# Mutating a nanobody against the ribonuclease VapC

The target is ribonuclease VapC from Bacteroidales: MRNKYLLDTNICIELLHGRYHISDKIEEIGIERCVLSEITIAELYYGAYNANLQKHFREINTLERLFEIVPVFNALSLFGKNKAILRRQGLLIDNFDLLIGSTAVAHNCVLVTDNVKHLSRIPDIEIENWISR

The starting nanobody (VHH): QVQLVESGGGLVQAGGSLRLSCAASGRTSSIKFMAWFRQAPGKEREFVAAVFDDVFKLYADSVKGRFTISRDNAKNTVFLQMNSLKPEDTAVYYCAATKNKGRITRPSQYDYWGQGTQVTVSS

Co-folded model of the target and the binder:
Amino acid sequence: MRNKYLLDTNICIELLHGRYHISDKIEEIGIERCVLSEITIAELYYGAYNANLQKHFREINTLERLFEIVPVFNALSLFGKNKAILRRQGLLIDNFDLLIGSTAVAHNCVLVTDNVKHLSRIPDIEIENWISR
Amino acid sequence: QVQLVESGGGLVQAGGSLRLSCAASGRTSSIKFMAWFRQAPGKEREFVAAVFDDVFKLYADSVKGRFTISRDNAKNTVFLQMNSLKPEDTAVYYCAATKNKGRITRPSQYDYWGQGTQVTVSS
């Protein structure tokens, strides 16, 4: 089993804010075992353009150089399958969450998220929540 | 290939503050992490703080909330703002740099080291 950890967008935001000891957890696991989705990068750019602050663009550039970025293309067929399954069950989730979660499954990663309820609907997903409130 | 020079150490009363600086020169474009370590007499060198691009920051538990690491990437300078100093913070403080992403709290990860600057906190 590959033990890589795909960090969702909210986990990245909390890391940037220095919250919930996320940086300590990353060091414990190893930075090379933590990866980000291209979809997370897209969401962060939306936030950066919406806030229009230069520091946010520098933060994104840093995350791109600190972590491996895994492609979403390899997960598109799985995303379509999962969306159809969840639609038939009446359990649809946000498309970006489904893309990120399907990316975690396709790349054999543990998804790190605090949205366990919704993301656990994704078939074959493995989840950890690093946020303790 | 990379030279690190620390400054800003000295003698300070408990509860006081100091700001350490470390300037990197030479072939600095490949540096990924810069860090501070410290070594008290008779003890092993221990991790204090590390930074990547002034964005990703990690602190030892013993200094969390009191010390702040920062980095001016344009000048390849790292800083350690040390507040609420205690006698147990007394040590030689070393700047370190690495081109790699391994375990950043371990001294063996770091390829380049400064000569150190003494910090003494009197009670």
């Amino acid at each position: 089993m590959r033990n890589k950890y795909l960090l969702d967008t909210n986990i990245c935001i909390e890391l940037l804010h220095g919250r919930y000891h996320i940086s300590d957890k990353i060091e414990e696991i190893g930075i090379e075992r933590c990866v980000l989705s291209e979809i997370t990068i897209a969401e962060l750019y939306y936030g950066a353009y919406n806030a229009n602050l230069q520091k946010h663009f520098r933060e994104i550039n840093t995350l791109e150089r600190l972590f491996e970025i895994v492609p979403v293309f390899n997960a598109l067929s799985l995303f379509g399958k999962n969306k159809a399954i969840l639609r038939r069950q009446g359990l649809l989730i946000d498309n970006f969450d489904l893309l990120i979660g399907s990316t975690a499954v396709a790349h054999n990663c543990v998804l790190v998220t605090d949205n366990v309820k919704h993301l656990s609907r994704i078939p074959d997903i493995e989840i950890e929540n690093w946020i303790s409130r | 290939q990379v030279q690190l020079v620390e400054s800003g150490g000295g003698l300070v009363q408990a509860g006081g503050s100091l700001r350490l600086s470390c300037a990197a020169s030479g072939r600095t474009s490949s540096i990924k992490f810069m860090a501070w370590f410290r070594q008290a007499p008779g003890k092993e060198r221990e991790f204090v703080a590390a930074v990547f691009d002034d964005v990703f920051k990690l602190y030892a538990d013993s200094v969390k909330g009191r010390f702040t690491i920062s980095r001016d990437n344009a000048k390849n300078t790292v800083f350690l703002q040390m507040n609420s100093l205690k006698p147990e913070d007394t040590a030689v403080y070393y700047c370190a740099a690495t081109k790699n992403k391994g375990r950043i709290t371990r001294p063996s990860q770091y390829d380049y080291w400064g000569q150190g600057t003494q910090v003494t906190v009197s009670s």

All structures and outcomes here come from computation, not experiment. Residues are numbered sequentially along each chain, without an antibody scheme.

The site is mostly helical. The nanobody's CDR2 covers target Leu15, Ile26 and Leu66, with Asp53 salt-bridging target Arg65, while CDR3 hydrogen-bonds to target Glu27. Every mutation is in the nanobody, and each step is compared with the current lead, initially the starting design.

## Step 1: Phe56→Met and Tyr59→Phe

This pair is computed to bind much more weakly and is dropped. In CDR2, Phe56 rests against target Leu15, Ser23, Ile26 and Leu66. Methionine trades target Leu15 for target Ile31, while position 59 only grazes target Asp24 either way. Losing the broad ring at 56 is the likelier cause.

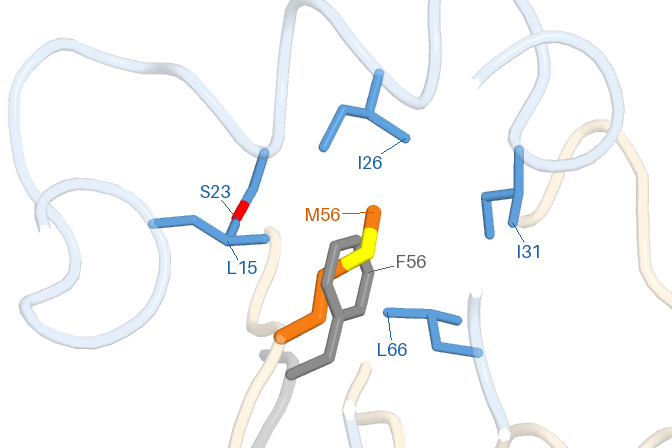
Phe56→Met near target Leu15, Ile26 and Leu66, with the old side chain gray, the new one orange and target residues blue. Throughout, dashed lines are the polar contacts of just the one model drawn; the text follows the consensus of the predictions, so the two can differ.

## Step 2: Leu58→Ile and Lys101→Asp

This variant is predicted to bind less favorably than the current lead. Leu58 lies across target Ser23, Asp24 and Glu27, whereas isoleucine keeps only Ser23. In CDR3, aspartate cannot donate Lys101's hydrogen bonds to the backbone of target Arg65 and Leu66. Nanobody Thr105 also loses its bonds to target Glu27, suggesting a wider disturbance.

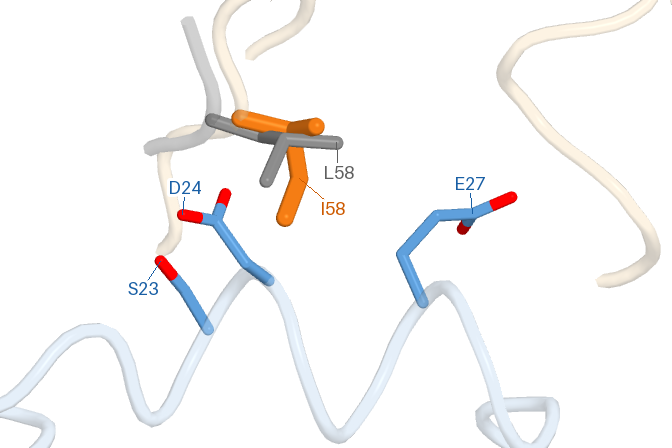
Leu58→Ile beside target Ser23, Asp24 and Glu27.

## Step 3: Phe56→Ile and Tyr59→Lys

These mutations appear strongly detrimental to predicted binding. Ile56 retains target Leu15 and Leu66 but gives up Ser23 and Ile26, and Lys59 stays peripheral. As with methionine, hydrophobicity alone seems a poor substitute for the ring.

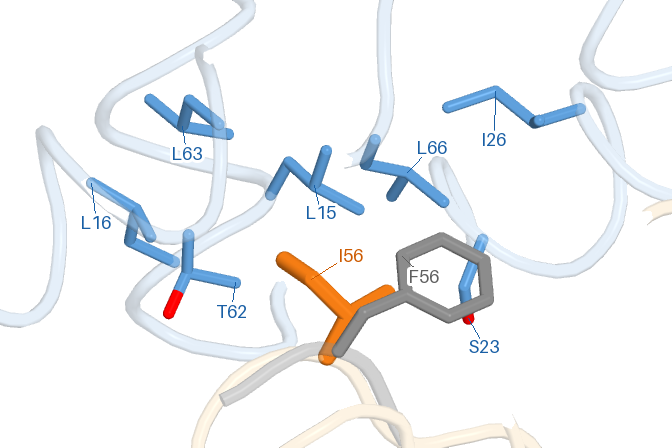
Phe56→Ile among target Leu15, Ser23, Ile26 and Leu66.

## Step 4: Asp53→Pro and Tyr59→Glu

Far weaker binding is computed here, with no reliable placement of the nanobody. Asp53 normally hydrogen-bonds to target Thr62 and pairs with target Arg65. Proline's side chain can do neither and may distort CDR2, though nanobody Glu59 could share the blame.

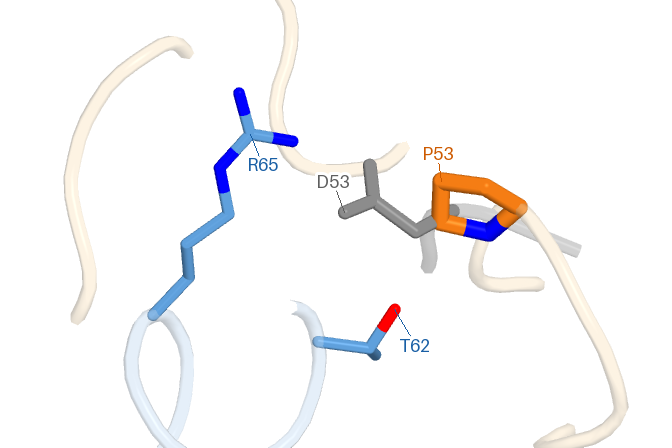
Asp53→Pro beside target Thr62 and Arg65.

## Step 5: Asp53→Pro and Leu58→Gly

The modelled variant binds far less favorably than the current lead, and its orientation is uncertain. Besides losing the Asp53 carboxylate, it has no side chain at 58 to cover target Ser23, Asp24 and Glu27. That plausibly removes two supports from CDR2.

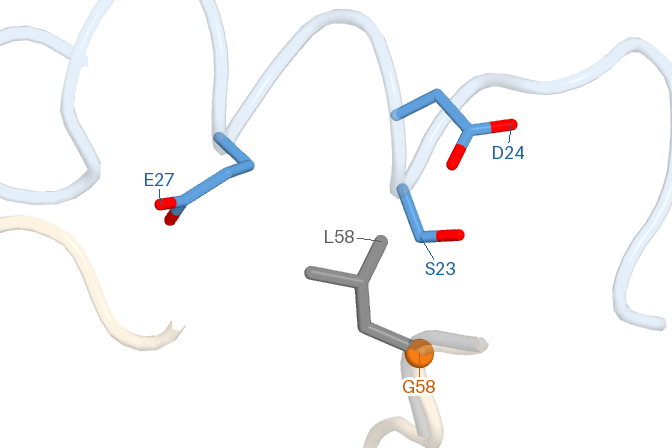
Leu58→Gly, overlaid on the earlier design's pose, near target Ser23, Asp24 and Glu27.

## Step 6: Phe52→Ala and Phe56→Tyr

This pair appears beneficial to predicted binding and becomes the current lead. Tyr56 keeps an aromatic ring against the same target residues. Ala52 gives up target Thr62 and Arg65 but retains Leu66, while nanobody Lys101 and Arg103 gain contact with target Ile31 and Glu27, respectively. Less bulk at 52 may let the loops settle, but neither mutation is tested alone.

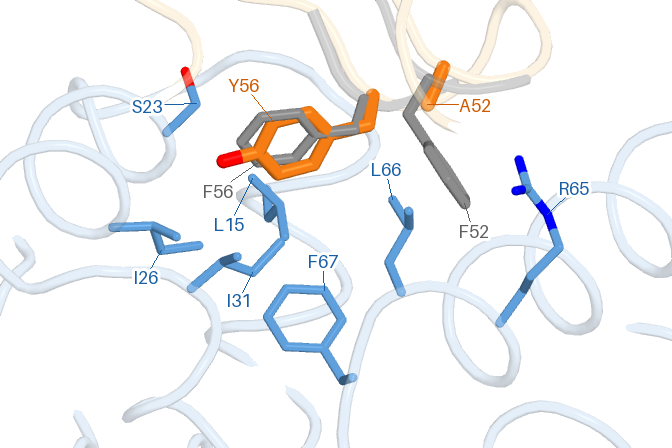
Phe52→Ala and Phe56→Tyr with target Leu15, Ile26, Arg65 and Leu66.

## Step 7: Leu58→Glu and Lys101→Tyr

Computed binding is much weaker, and no dependable complex emerges. Glutamate at 58 would put negative charge beside target Asp24 and Glu27. Tyrosine at 101 removes the flexible amine that can bond to the backbone of target Leu66. Either could be costly.

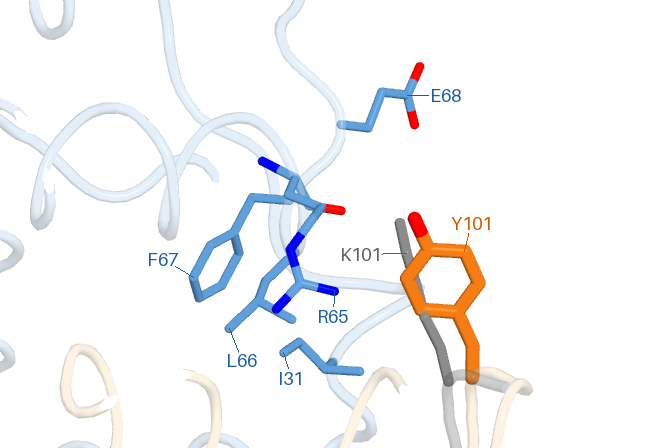
Lys101→Tyr, superimposed on the earlier design's pose, near target Ile31, Arg65 and Leu66.

## Step 8: Lys32→Asn and Asp53→Glu

In the simulated complex, this variant is predicted to bind less favorably than the current lead. In CDR1, Asn32 replaces a positive charge near target Arg65 with a hydrogen bond. Glu53 keeps the salt bridge but loses the hydrogen bond to target Thr62, and nanobody Ala52 and Tyr56 come off target Leu66. The longer acid may displace CDR2.

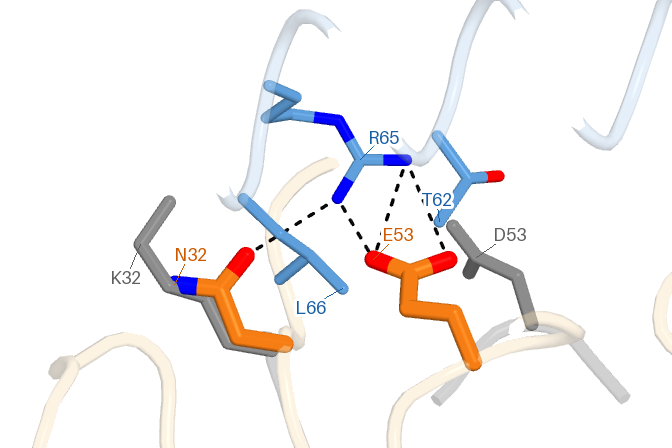
Lys32→Asn and Asp53→Glu with target Thr62, Arg65 and Leu66.

## Step 9: Ile31→Phe and Gly102→Leu

These mutations look detrimental to predicted binding. Nanobody position 31 only skims target Arg65 before and after. Leu102 gains contact with target Glu32, but nanobody Arg103 loses its packing against target Glu27, and Thr105 its hydrogen bonds there. Bulk at 102 may lever CDR3 out of position.

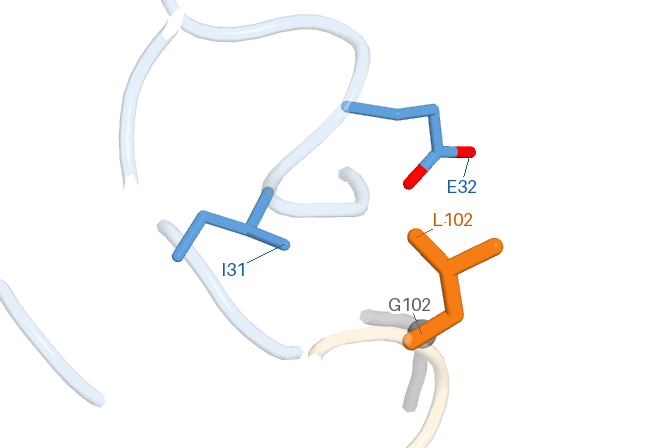
Gly102→Leu beside target Ile31 and Glu32.

## Step 10: Asp53→Gln and Lys101→Arg

The prediction is far weaker binding, without a trustworthy pose. Glutamine lacks the charge that pairs Asp53 with target Arg65. Arg101 stays positive, but its broad guanidinium may not fit where lysine meets the target backbone.

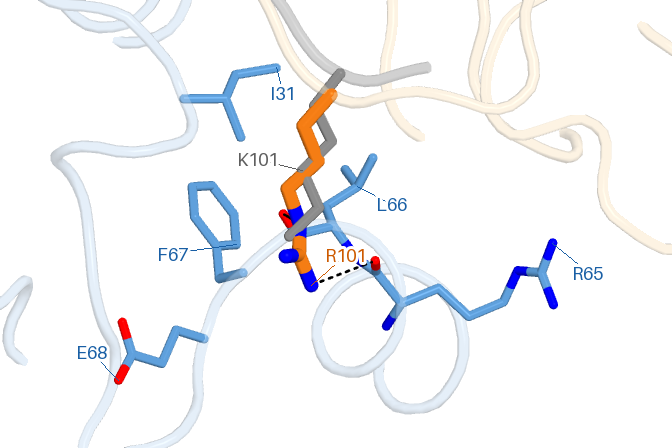
Lys101→Arg near target Ile31, Arg65, Leu66 and Glu68.

## Step 11: Asp53→Gly and Tyr56→Asn

Modelled binding is far less favorable than the current lead's, and the nanobody cannot be placed with confidence. Glycine removes the side chain that engages target Thr62 and Arg65. Small, polar asparagine probably covers target Leu15, Ile26 and Leu66 poorly.

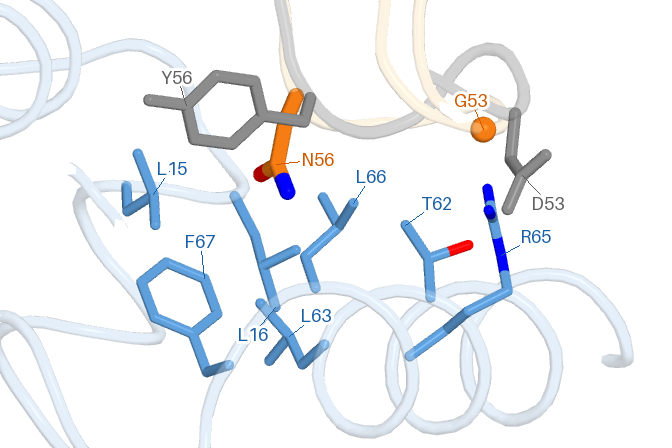
Asp53→Gly and Tyr56→Asn, overlaid on the earlier design's pose, with target Leu15, Thr62, Arg65 and Leu66.

## Step 12: Asp53→Arg and Ile104→Leu

This pair appears highly detrimental to computed binding. Arg53 turns the salt bridge with target Arg65 into a meeting of like charges and loses target Thr62. A new bridge from nanobody Asp54 to target Arg58 does not make up for it. Leu104 keeps the backbone bond to target Glu27, so the charge reversal is the main suspect.

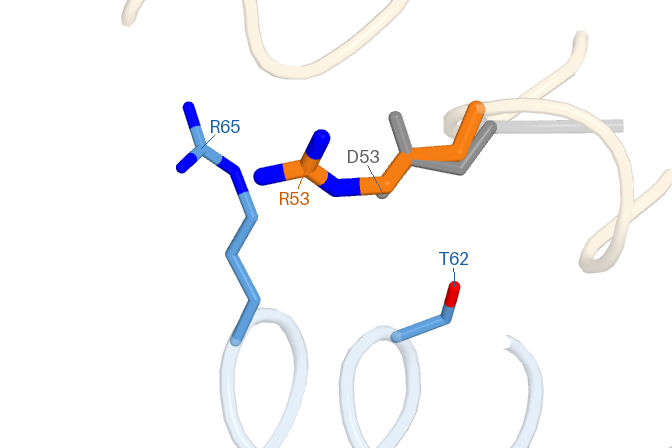
Asp53→Arg beside target Thr62 and Arg65.

## Step 13: Ala52→Met and Lys101→Trp

Weaker binding is computed for this pair. Met52 recovers the contacts with target Thr62 and Arg65 that phenylalanine had. Trp101 lies against target Arg65 and Leu66, but loses lysine's backbone hydrogen bond and its contact with target Ile31. The added packing apparently does not repay those losses.

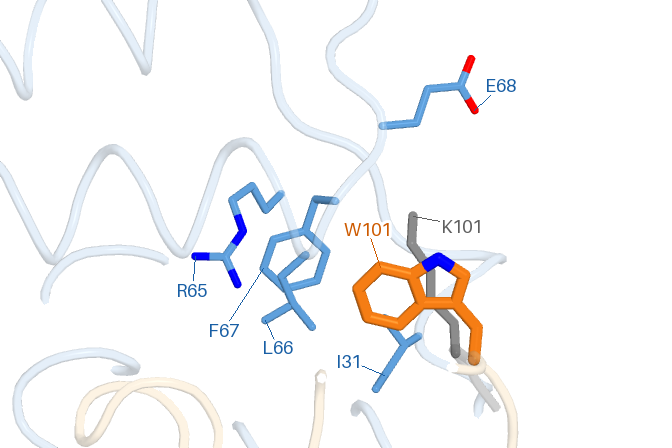
Lys101→Trp near target Ile31, Arg65 and Leu66.

## Step 14: Val55→Ile and Tyr59→Glu

This variant is expected to bind less well than the current lead. Ile55 touches target Glu59 and Thr62 just as valine does. Nanobody Glu59 makes no lasting contact, and Lys57 loses its backbone bond to target Ser23. Repulsion from target Asp24 is possible, but the contacts do not single out a cause.

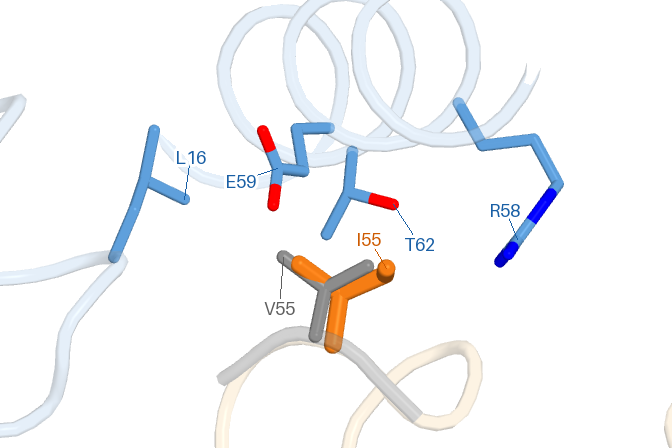
Val55→Ile among target Leu16, Arg58, Glu59 and Thr62.

## Step 15: Tyr56→Ala and Lys101→Arg

These mutations appear very damaging to predicted binding and leave the pose unresolved. Alanine strips away the ring that covers the target's hydrophobic patch. Both variants carrying Arg101 also lose a major CDR2 side chain, so arginine's own effect remains unknown.

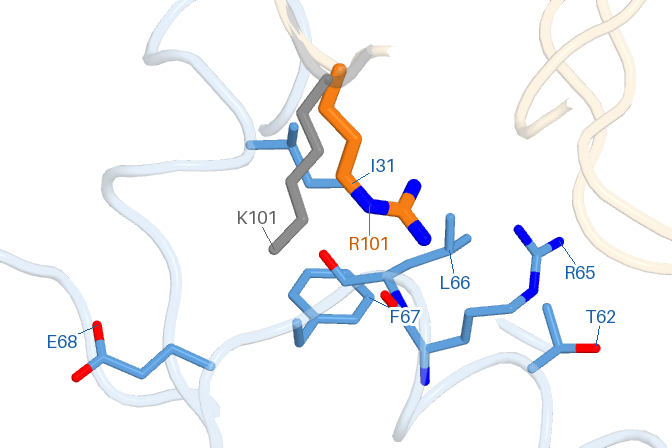
Lys101→Arg, superimposed on the earlier design's pose, near target Ile31, Arg65 and Leu66.

## Step 16: Gly102→Ser and Thr105→Ser

Computed binding is tighter, and both mutations join the current lead. Where glycine hardly reaches the target, Ser102 hydrogen-bonds to target Glu32. Ser105 preserves threonine's bonds to target Glu27, and nanobody Tyr56 gains target Phe67. Unlike leucine, a small donor at 102 seems to engage this acidic edge without breaking the bonds at 105, though either serine could contribute.

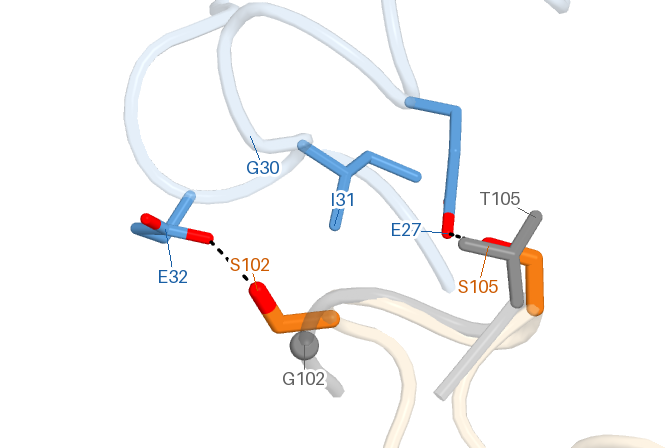
Gly102→Ser and Thr105→Ser with target Glu27, Gly30, Ile31 and Glu32.

## Step 17: Lys32→Glu and Arg106→Glu

The modelled variant binds more favorably than the current lead and replaces it. Lys32 only brushes target Arg65, whereas glutamate forms a salt bridge with it and also meets target Leu66. Position 106 has no persistent contact in either form. The new bridge is the likeliest explanation, although a longer-range charge effect from Glu106 cannot be excluded.

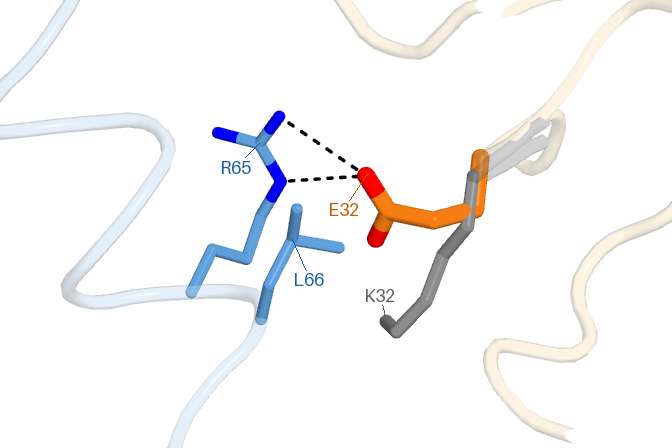
Lys32→Glu beside target Arg65 and Leu66.

## The final design and what VapC wants

The best design carries Lys32→Glu, Phe52→Ala, Phe56→Tyr, Gly102→Ser, Thr105→Ser and Arg106→Glu. It is predicted to bind far better than the start, with a confidently modelled interface.

Its sequence: QVQLVESGGGLVQAGGSLRLSCAASGRTSSIEFMAWFRQAPGKEREFVAAVADDVYKLYADSVKGRFTISRDNAKNTVFLQMNSLKPEDTAVYYCAATKNKSRISEPSQYDYWGQGTQVTVSS

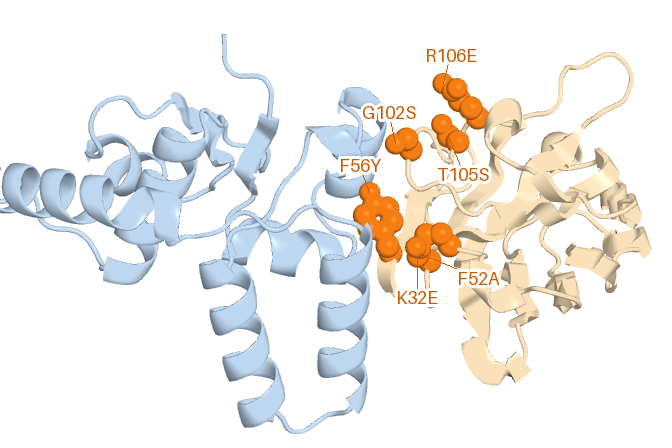
The final complex, with the target pale blue, the nanobody pale orange and side chains that differ from the start as orange spheres.

The predictions favor an aromatic ring at nanobody position 56 over target Leu15 and Leu66, with leucine at 58 spanning target Ser23, Asp24 and Glu27. Around target Arg65 they favor acids: glutamate at 32 and, specifically, aspartate at 53, which also bonds to target Thr62. Alanine suffices at 52.

In CDR3, they favor lysine at 101 to reach the target backbone, and small hydroxyl side chains at 102 and 105 for target Glu32 and Glu27.

They disfavor removing the ring at 56, replacing Asp53, Leu58 or Lys101, and adding bulk at 102. Since every step pairs two mutations, each single-position preference is an inference.